Interviewer: What is the target, and where is its site?

Designer: It is a thioesterase superfamily protein from Burkholderiales. The site combines a strand near its N-terminus, the following helix, a proline-rich turn and part of a later strand.

Interviewer: The target sequence is: MRGAHVSELIDNPTRAHVAAAVTAGRRDVLLDTNPASASLGAVLREGKPGELRLGFVAPLESTQGNGVVSGGTLASMLDLAMAMAMLSVLPPGRVCATINLSVNMLAAAKVGPLVATASVERVGRTVGFARASLFDASGERLVASATSALSVFDERPAP

The starting design, a 94-residue minibinder, is: MKLEIEEVAYRDGKKVKVFGELGEKVEVEDLKEFAIKELIELLREKGESEEEIEELLKNHDIFVDEIGENIFVYVSLEKNEIEFMIILEKLKEN

Here is the predicted structure of the unmutated complex.
Amino acid sequence: MRGAHVSELIDNPTRAHVAAAVTAGRRDVLLDTNPASASLGAVLREGKPGELRLGFVAPLESTQGNGVVSGGTLASMLDLAMAMAMLSVLPPGRVCATINLSVNMLAAAKVGPLVATASVERVGRTVGFARASLFDASGERLVASATSALSVFDERPAP
Amino acid sequence: MKLEIEEVAYRDGKKVKVFGELGEKVEVEDLKEFAIKELIELLREKGESEEEIEELLKNHDIFVDEIGENIFVYVSLEKNEIEFMIILEKLKEN
Repeated sequence: MRGAHVSELIDNPTRAHVAAAVTAGRRDVLLDTNPASASLGAVLREGKPGELRLGFVAPLESTQGNGVVSGGTLASMLDLAMAMAMLSVLPPGRVCATINLSVNMLAAAKVGPLVATASVERVGRTVGFARASLFDASGERLVASATSALSVFDERPAP
Repeated sequence: MKLEIEEVAYRDGKKVKVFGELGEKVEVEDLKEFAIKELIELLREKGESEEEIEELLKNHDIFVDEIGENIFVYVSLEKNEIEFMIILEKLKEN
């Protein structure tokens, strides 16, 4: 690669895990390389780079009483889903972080399984854009939707 | 199709080498064949023998994705212990 600007980076374990799963066409892959995703019971149901379907399990402690899952928990699921979709398209050595998160809470959600879809709308050198939808366990009732801008940057080796 | 190579990334284990700001204009008829050719050339530059290259490519996974004006070609070797990616940009027609 003559004339190229060469950088030496280190790959993020979560990016590598998601990327491997989607490029191999794997289904029902546990997303446990990240404590936040593990705590929400995150599973990659299926997908391709930039377009994922995920499962989550809303825990009892996420309720506000009456068995309804808090909006903050739903927002966390949507945020994670969009981040995973971004990581699935990013080259090795690149990672992302949420710049903004805009969420519409559309219906109440119960404790237990939820399903999300997330897609990357645009990915540039330093910023990407994604959207997500969150459904109840049936996969048919839209509970919440979101959009996000995410910064994209190099993960360099620690000093 | 007329494309510009924006970036190439090669990962072996956790270590990544990124070749950025390439800007090479190419005409590509088959994106998967193009990516494999580029990977082979990179492997030769790293000093792999033709036999080693053939073995590495024996059971590869390859995927093409298009997002906006960019095309991403992903190649996974050795059950994703080695990863190669090319990012291309579509050139505007005049």

What are the comparisons based on?

Designer: Every structure is predicted, and every verdict on binding is computed from its interface rather than measured.

Interviewer: How does the binder fare with E38L?

Designer: It is far less likely to bind, by the model. Glu38, in the binder's first helix, only grazes target Met1, yet with leucine the binder cannot be placed reliably. So slight a contact doesn't explain the loss.

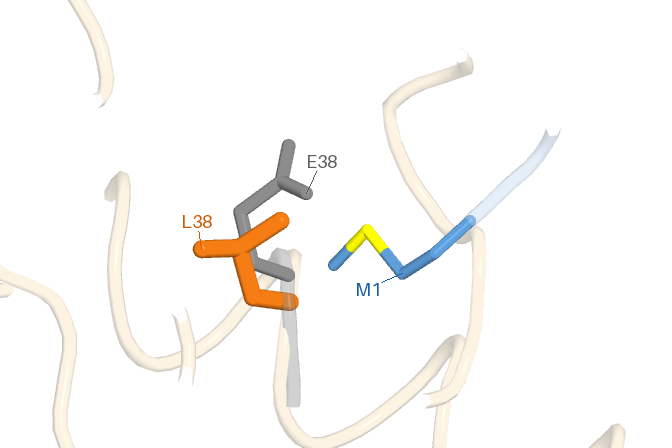
E38L is overlaid on the earlier pose near target Met1, with the old side chain gray, the new one orange and the target blue. Each close-up shows one of several predicted models, with close polar atoms joined by dashes; a bond that most other predictions lack is treated as absent in the text.

Interviewer: What about R11F, in the first strand?

Designer: Predicted affinity decreases sharply. Binder Arg11 lies against target Pro92 and forms a salt bridge with target Asp11, despite the target's like-charged Arg15 nearby. Phenylalanine cannot make that bridge, a plausible cause, though the variant has no dependable pose to inspect.

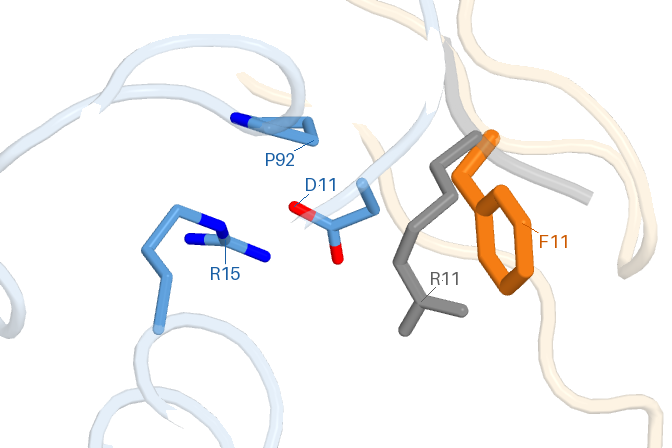
R11F is overlaid on the earlier pose beside target Asp11, Arg15 and Pro92.

Interviewer: And D65Y, in the fourth strand?

Designer: It comes out far ahead in the prediction and becomes the best design so far. Binder Asp65 only brushes the target around Pro49 and Val89. Tyrosine rests against both and hydrogen bonds to the Val89 backbone, so a ring with a polar tip seems to suit this nonpolar patch. Nearby, binder Phe63 trades target Lys48 for Thr23, while binder Phe72 and Tyr74 give up Val89 and Pro49, respectively.

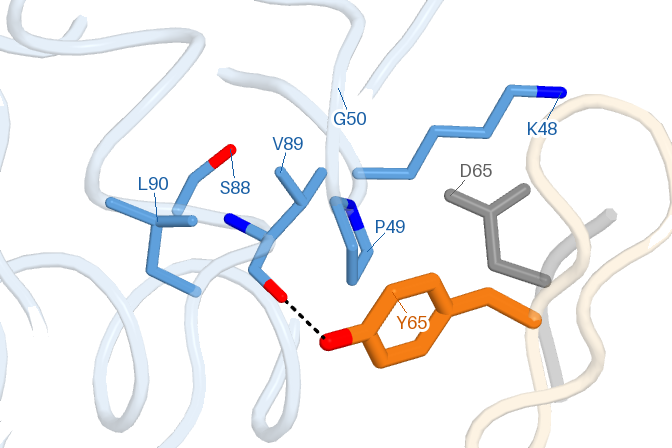
D65Y is shown with target Lys48, Pro49, Gly50 and Val89.

Interviewer: What happens with Y65L?

Designer: That is computed to be strongly unfavorable. The tyrosine's contacts with target Pro49 and Val89 disappear, and the binder adopts another pose, with Leu65 against target Ile99. Hydrophobicity alone is apparently insufficient here, and Tyr65 stays.

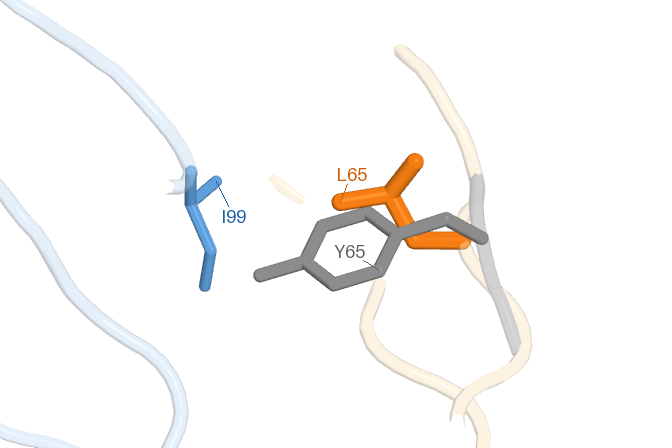
Y65L is shown near target Ile99, with the old binder overlaid on the new pose.

Interviewer: How does M85Q compare?

Designer: It falls far behind in the prediction. Met85, in the binder's sixth strand, lies against target Pro91 and Pro92. Glutamine keeps Pro91 and hydrogen bonds to the backbone of target Val89, but binder Tyr65 loses its own bond there, and binder Val18 leaves target Leu9. The new polar contact may come at the expense of better ones.

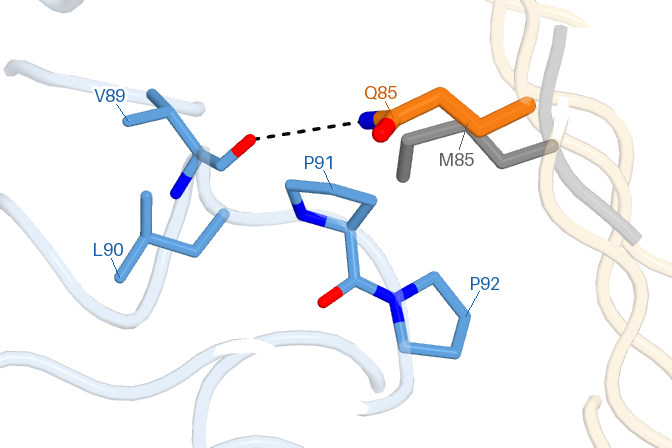
M85Q is shown with target Val89, Leu90, Pro91 and Pro92.

Interviewer: Back in the helix, what does E38R do?

Designer: Predicted affinity drops steeply, and no reliable pose emerges. The mutation reverses the charge, but the glutamate's faint contact with target Met1 offers no clear explanation.

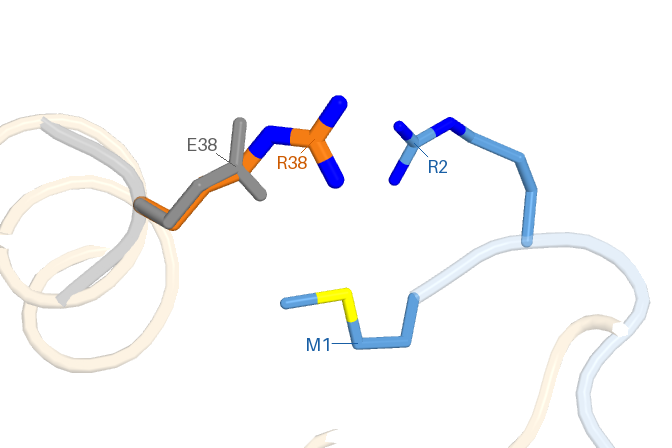
E38R is overlaid on the earlier pose near target Met1 and Arg2.

Interviewer: And E38D?

Designer: By the model, it is much less likely to bind, with its placement uncertain. Aspartate keeps the charge on a shorter side chain, so charge alone cannot account for the preference. Glutamate outranks leucine, arginine and aspartate for reasons the contacts don't reveal.

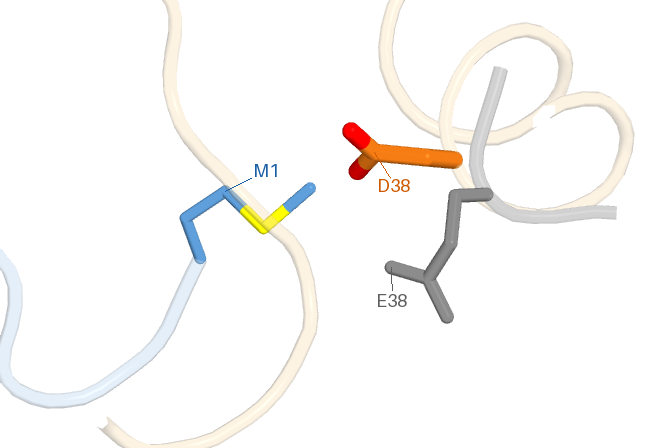
E38D is overlaid on the earlier pose near target Met1.

Interviewer: What does R11Q give?

Designer: A large decrease in predicted affinity. Glutamine still touches target Asp11 and Pro92, but a hydrogen bond replaces the salt bridge, and binder Met85 loses Pro92. Together with the phenylalanine variant, this suggests that the positive charge facing Asp11 matters.

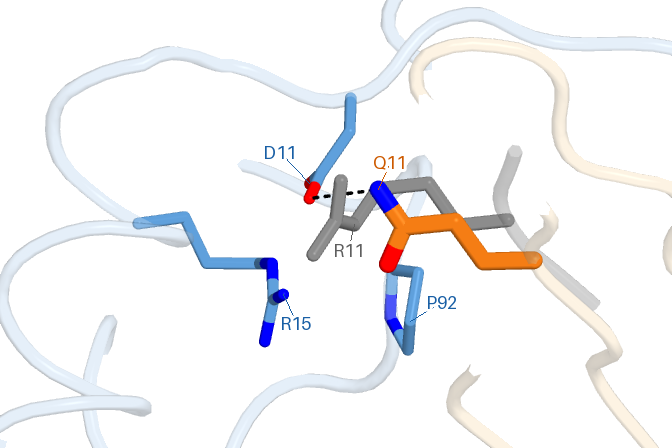
R11Q is shown with target Asp11, Arg15 and Pro92.

Interviewer: What about F84Y with M85L, both in the sixth strand?

Designer: The pair is computed to be highly unfavorable. Binder position 84 has no consistent target contact with either ring, and Leu85 meets target Pro91 and Pro92 as methionine does. Farther away, binder Glu7 loses its salt bridges to target Arg94 and Arg125. That may contribute, but neither mutation can be singled out.

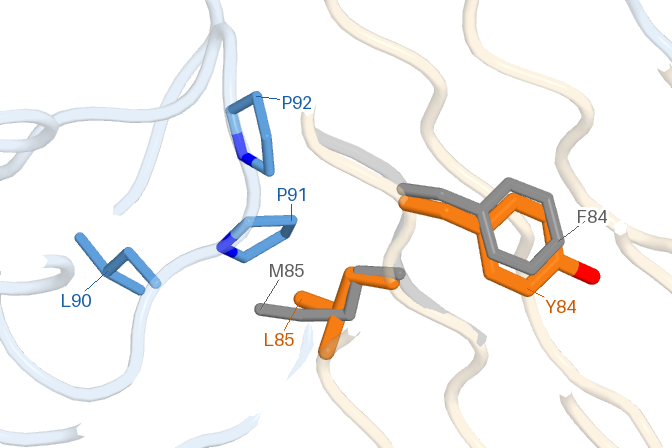
F84Y and M85L are shown with target Leu90, Pro91 and Pro92.

Interviewer: How does I67F fare?

Designer: The prediction puts it far behind. Ile67, in the binder's fourth strand, sits against target Val89, Arg122 and Val123. Phenylalanine keeps the valines and exchanges Arg122 for Val120, while binder Tyr65 loses its hydrogen bond and binder Phe63 and Met85 lose proline contacts. The bulkier ring probably disturbs the surrounding fit.

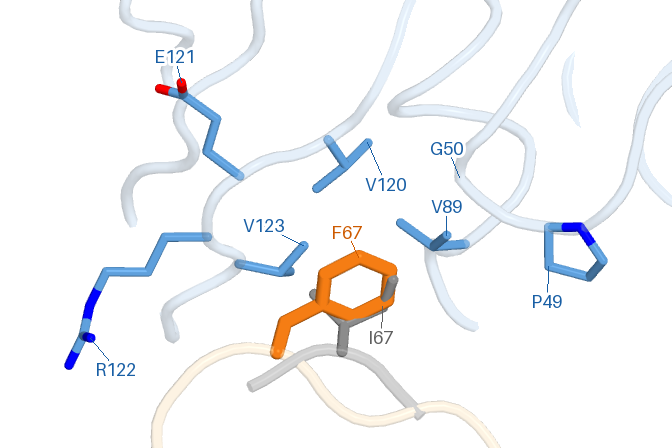
I67F is shown with target Val89, Val120, Arg122 and Val123.

Interviewer: And E45Y together with Y74L?

Designer: That variant is far less likely to bind, by the model, and has no trustworthy pose. Beforehand, Glu45 in the binder's first helix hydrogen bonds to the backbone of target Met1, and Tyr74 in its fifth strand touches target Thr23. Disrupting either could matter, and their effects cannot be separated.

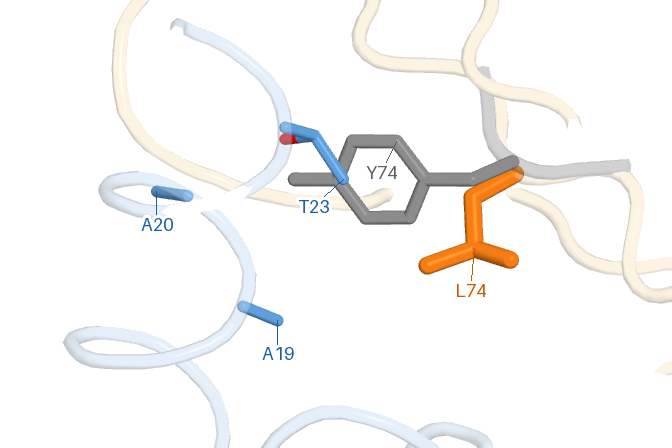
Y74L is overlaid on the earlier pose beside target Ala19, Ala20 and Thr23.

Interviewer: What about E24A, in the third strand?

Designer: Predicted affinity decreases greatly, and the binder's position becomes uncertain. Its Glu24 has no persistent contact with the target, so the interface leaves this result unexplained.

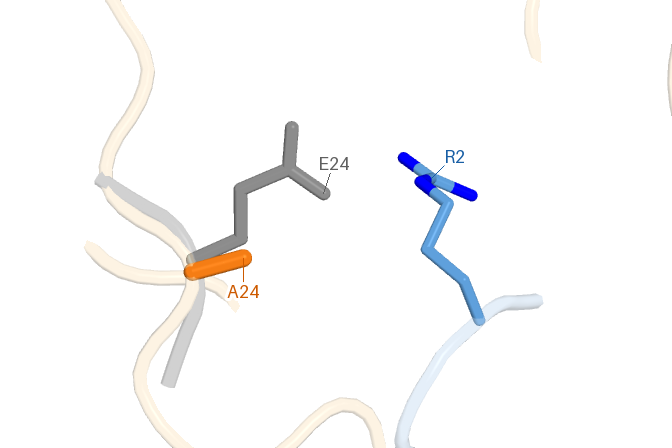
E24A is overlaid on the earlier pose near target Arg2.

Interviewer: What does Y74R do?

Designer: Predicted affinity increases, making this the best design so far, with Tyr65 retained. Arginine keeps the tyrosine's contact with target Thr23, reaches Ala19, and hydrogen bonds to Thr23 and the backbone of Ser88 and Leu90. Binder Asp61 also settles against target Thr23 and Ala24. Arginine's length and hydrogen bond donors seem to outweigh its proximity to target Arg15 and the loss of binder Met85's contact with target Pro92.

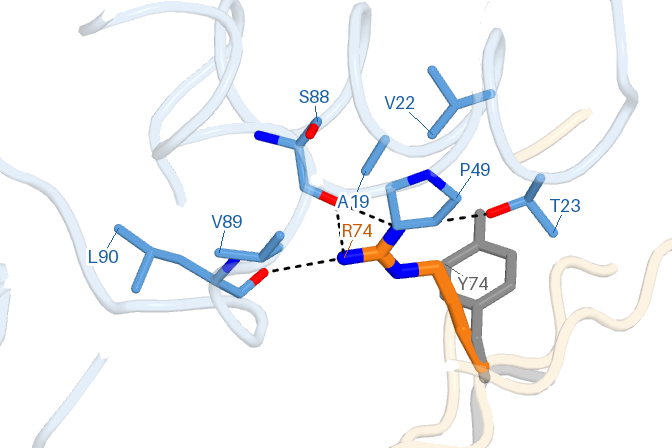
Y74R is shown with target Ala19, Thr23, Ser88 and Leu90.

Interviewer: How about F63A with S76V?

Designer: The pair comes out ahead in the prediction, and both mutations join the best design so far. In the binder's fourth strand, Ala63 keeps target Thr23 but gives up the ring's contacts with Lys48 and Pro49. In the fifth, Ser76 hardly reaches Thr23, whereas valine nestles against it and target Ala20. Binder Phe72 also gains target Val123. A closer nonpolar fit along the target helix is plausible, though neither mutation is assessed alone.

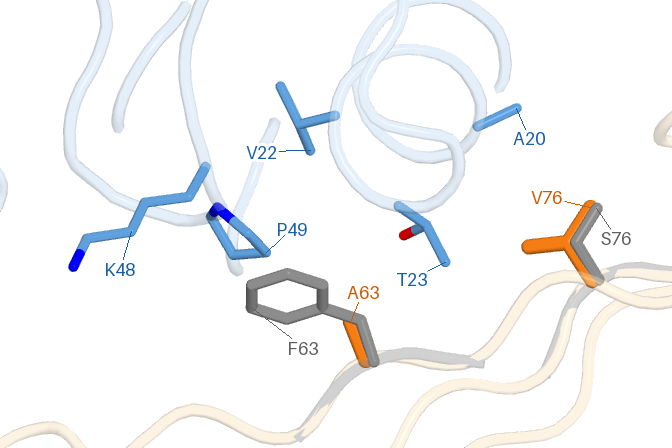
F63A and S76V are shown with target Ala20, Thr23, Lys48 and Pro49.

Interviewer: What happens with R74E?

Designer: It is computed to be very unfavorable. Glutamate still touches target Thr23 but makes none of the arginine's hydrogen bonds. It is shorter and cannot donate to backbone carbonyls, which probably matters more than removing the like charge near target Arg15. Binder Arg74 stays.

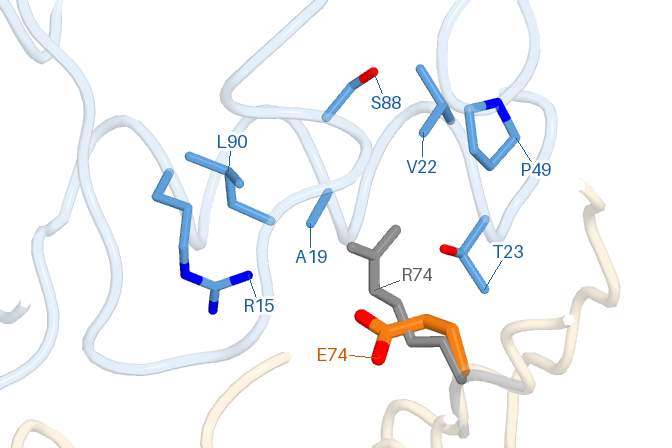
R74E is shown with target Arg15, Thr23, Ser88 and Leu90.

Interviewer: And D61K, in the fourth strand?

Designer: By the model, binding becomes much less likely. Binder Asp61 lies against target Thr23 and Ala24, whereas lysine finds no lasting contact and the pose changes. The short acidic side chain may fit better there, although it has no salt bridge to the target that would explain a charge preference.

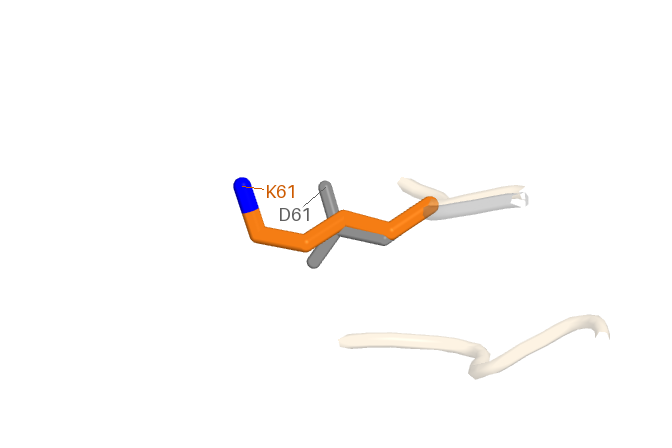
D61K is shown with the old binder overlaid on the new pose and no target residue close enough to draw.

Interviewer: How do I62N and I87L do together?

Designer: They land far behind in the prediction, without a reliable pose. Ile62, in the binder's fourth strand, only skims target Thr23, while Ile87 in the sixth rests on target Pro91. Asparagine might unsettle the binder's fold, or leucine might fit the proline poorly, but the pair cannot tell us which.

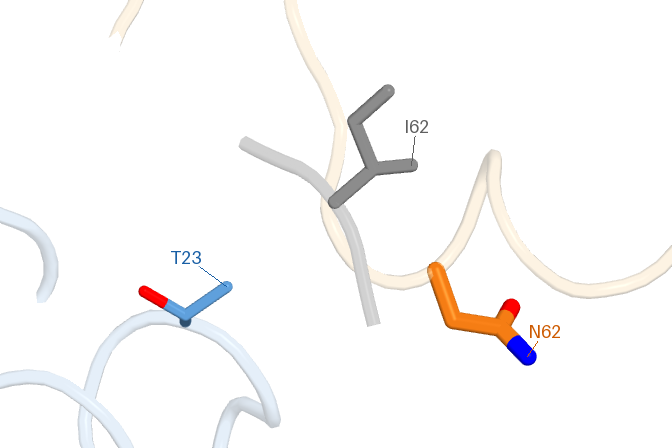
I62N is overlaid on the earlier pose near target Thr23.

Interviewer: What about E7A with I67S?

Designer: Predicted affinity falls sharply, and no placement is convincing. In the best design so far, Glu7 in the first strand only grazes target Pro91 and Arg125, while binder Ile67 contacts target Val89, Val120, Arg122 and Val123. Small, polar serine would be expected to cover that patch poorly, though E7A may also contribute.

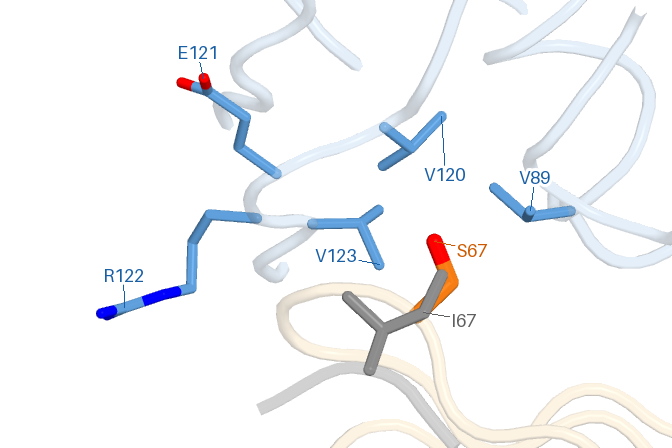
I67S is overlaid on the earlier pose beside target Val89, Val120, Arg122 and Val123.

Interviewer: Which design ranks highest overall?

Designer: The one carrying D65Y, Y74R, F63A and S76V, which comes out far ahead of the start and has a confidently predicted interface. Its sequence is: MKLEIEEVAYRDGKKVKVFGELGEKVEVEDLKEFAIKELIELLREKGESEEEIEELLKNHDIAVYEIGENIFVRVVLEKNEIEFMIILEKLKEN

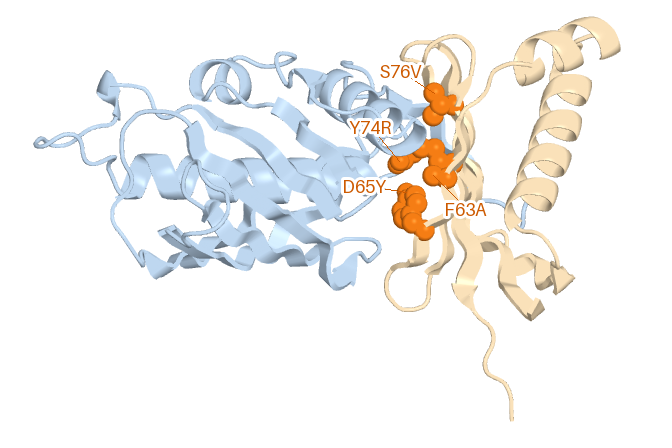
The whole final complex is shown with the target pale blue, the binder pale orange and side chains that differ from the start as orange spheres.

Interviewer: What does this target want from a binder?

Designer: The predictions favor a binder whose second strand and flanking loops pair with the target's N-terminal stretch, through backbone hydrogen bonds from binder Lys14, Val16, Val18 and Gly20. Beside that pairing, they favor binder Arg11 as a positive partner for target Asp11.

Across the sheet, they prefer side chains that combine close contact with hydrogen bonding: binder Tyr65 at target Pro49 and Val89, and binder Arg74 between target Thr23 and the backbone of Ser88 and Leu90. Nonpolar residues complete the modelled fit, with binder Ile67 on the target's valine patch, binder Met85 and Ile87 at target Pro91, and the compact binder pair Ala63 and Val76 along the target helix, near binder Asp61.

In the binder, they disfavor neutral replacements at 11, lysine at 61, leucine or aspartate at 65, a bulky ring at 67, an acid at 74 and glutamine at 85. They also favor keeping Glu24 and Glu38, so a residue with little target contact is not necessarily free to change.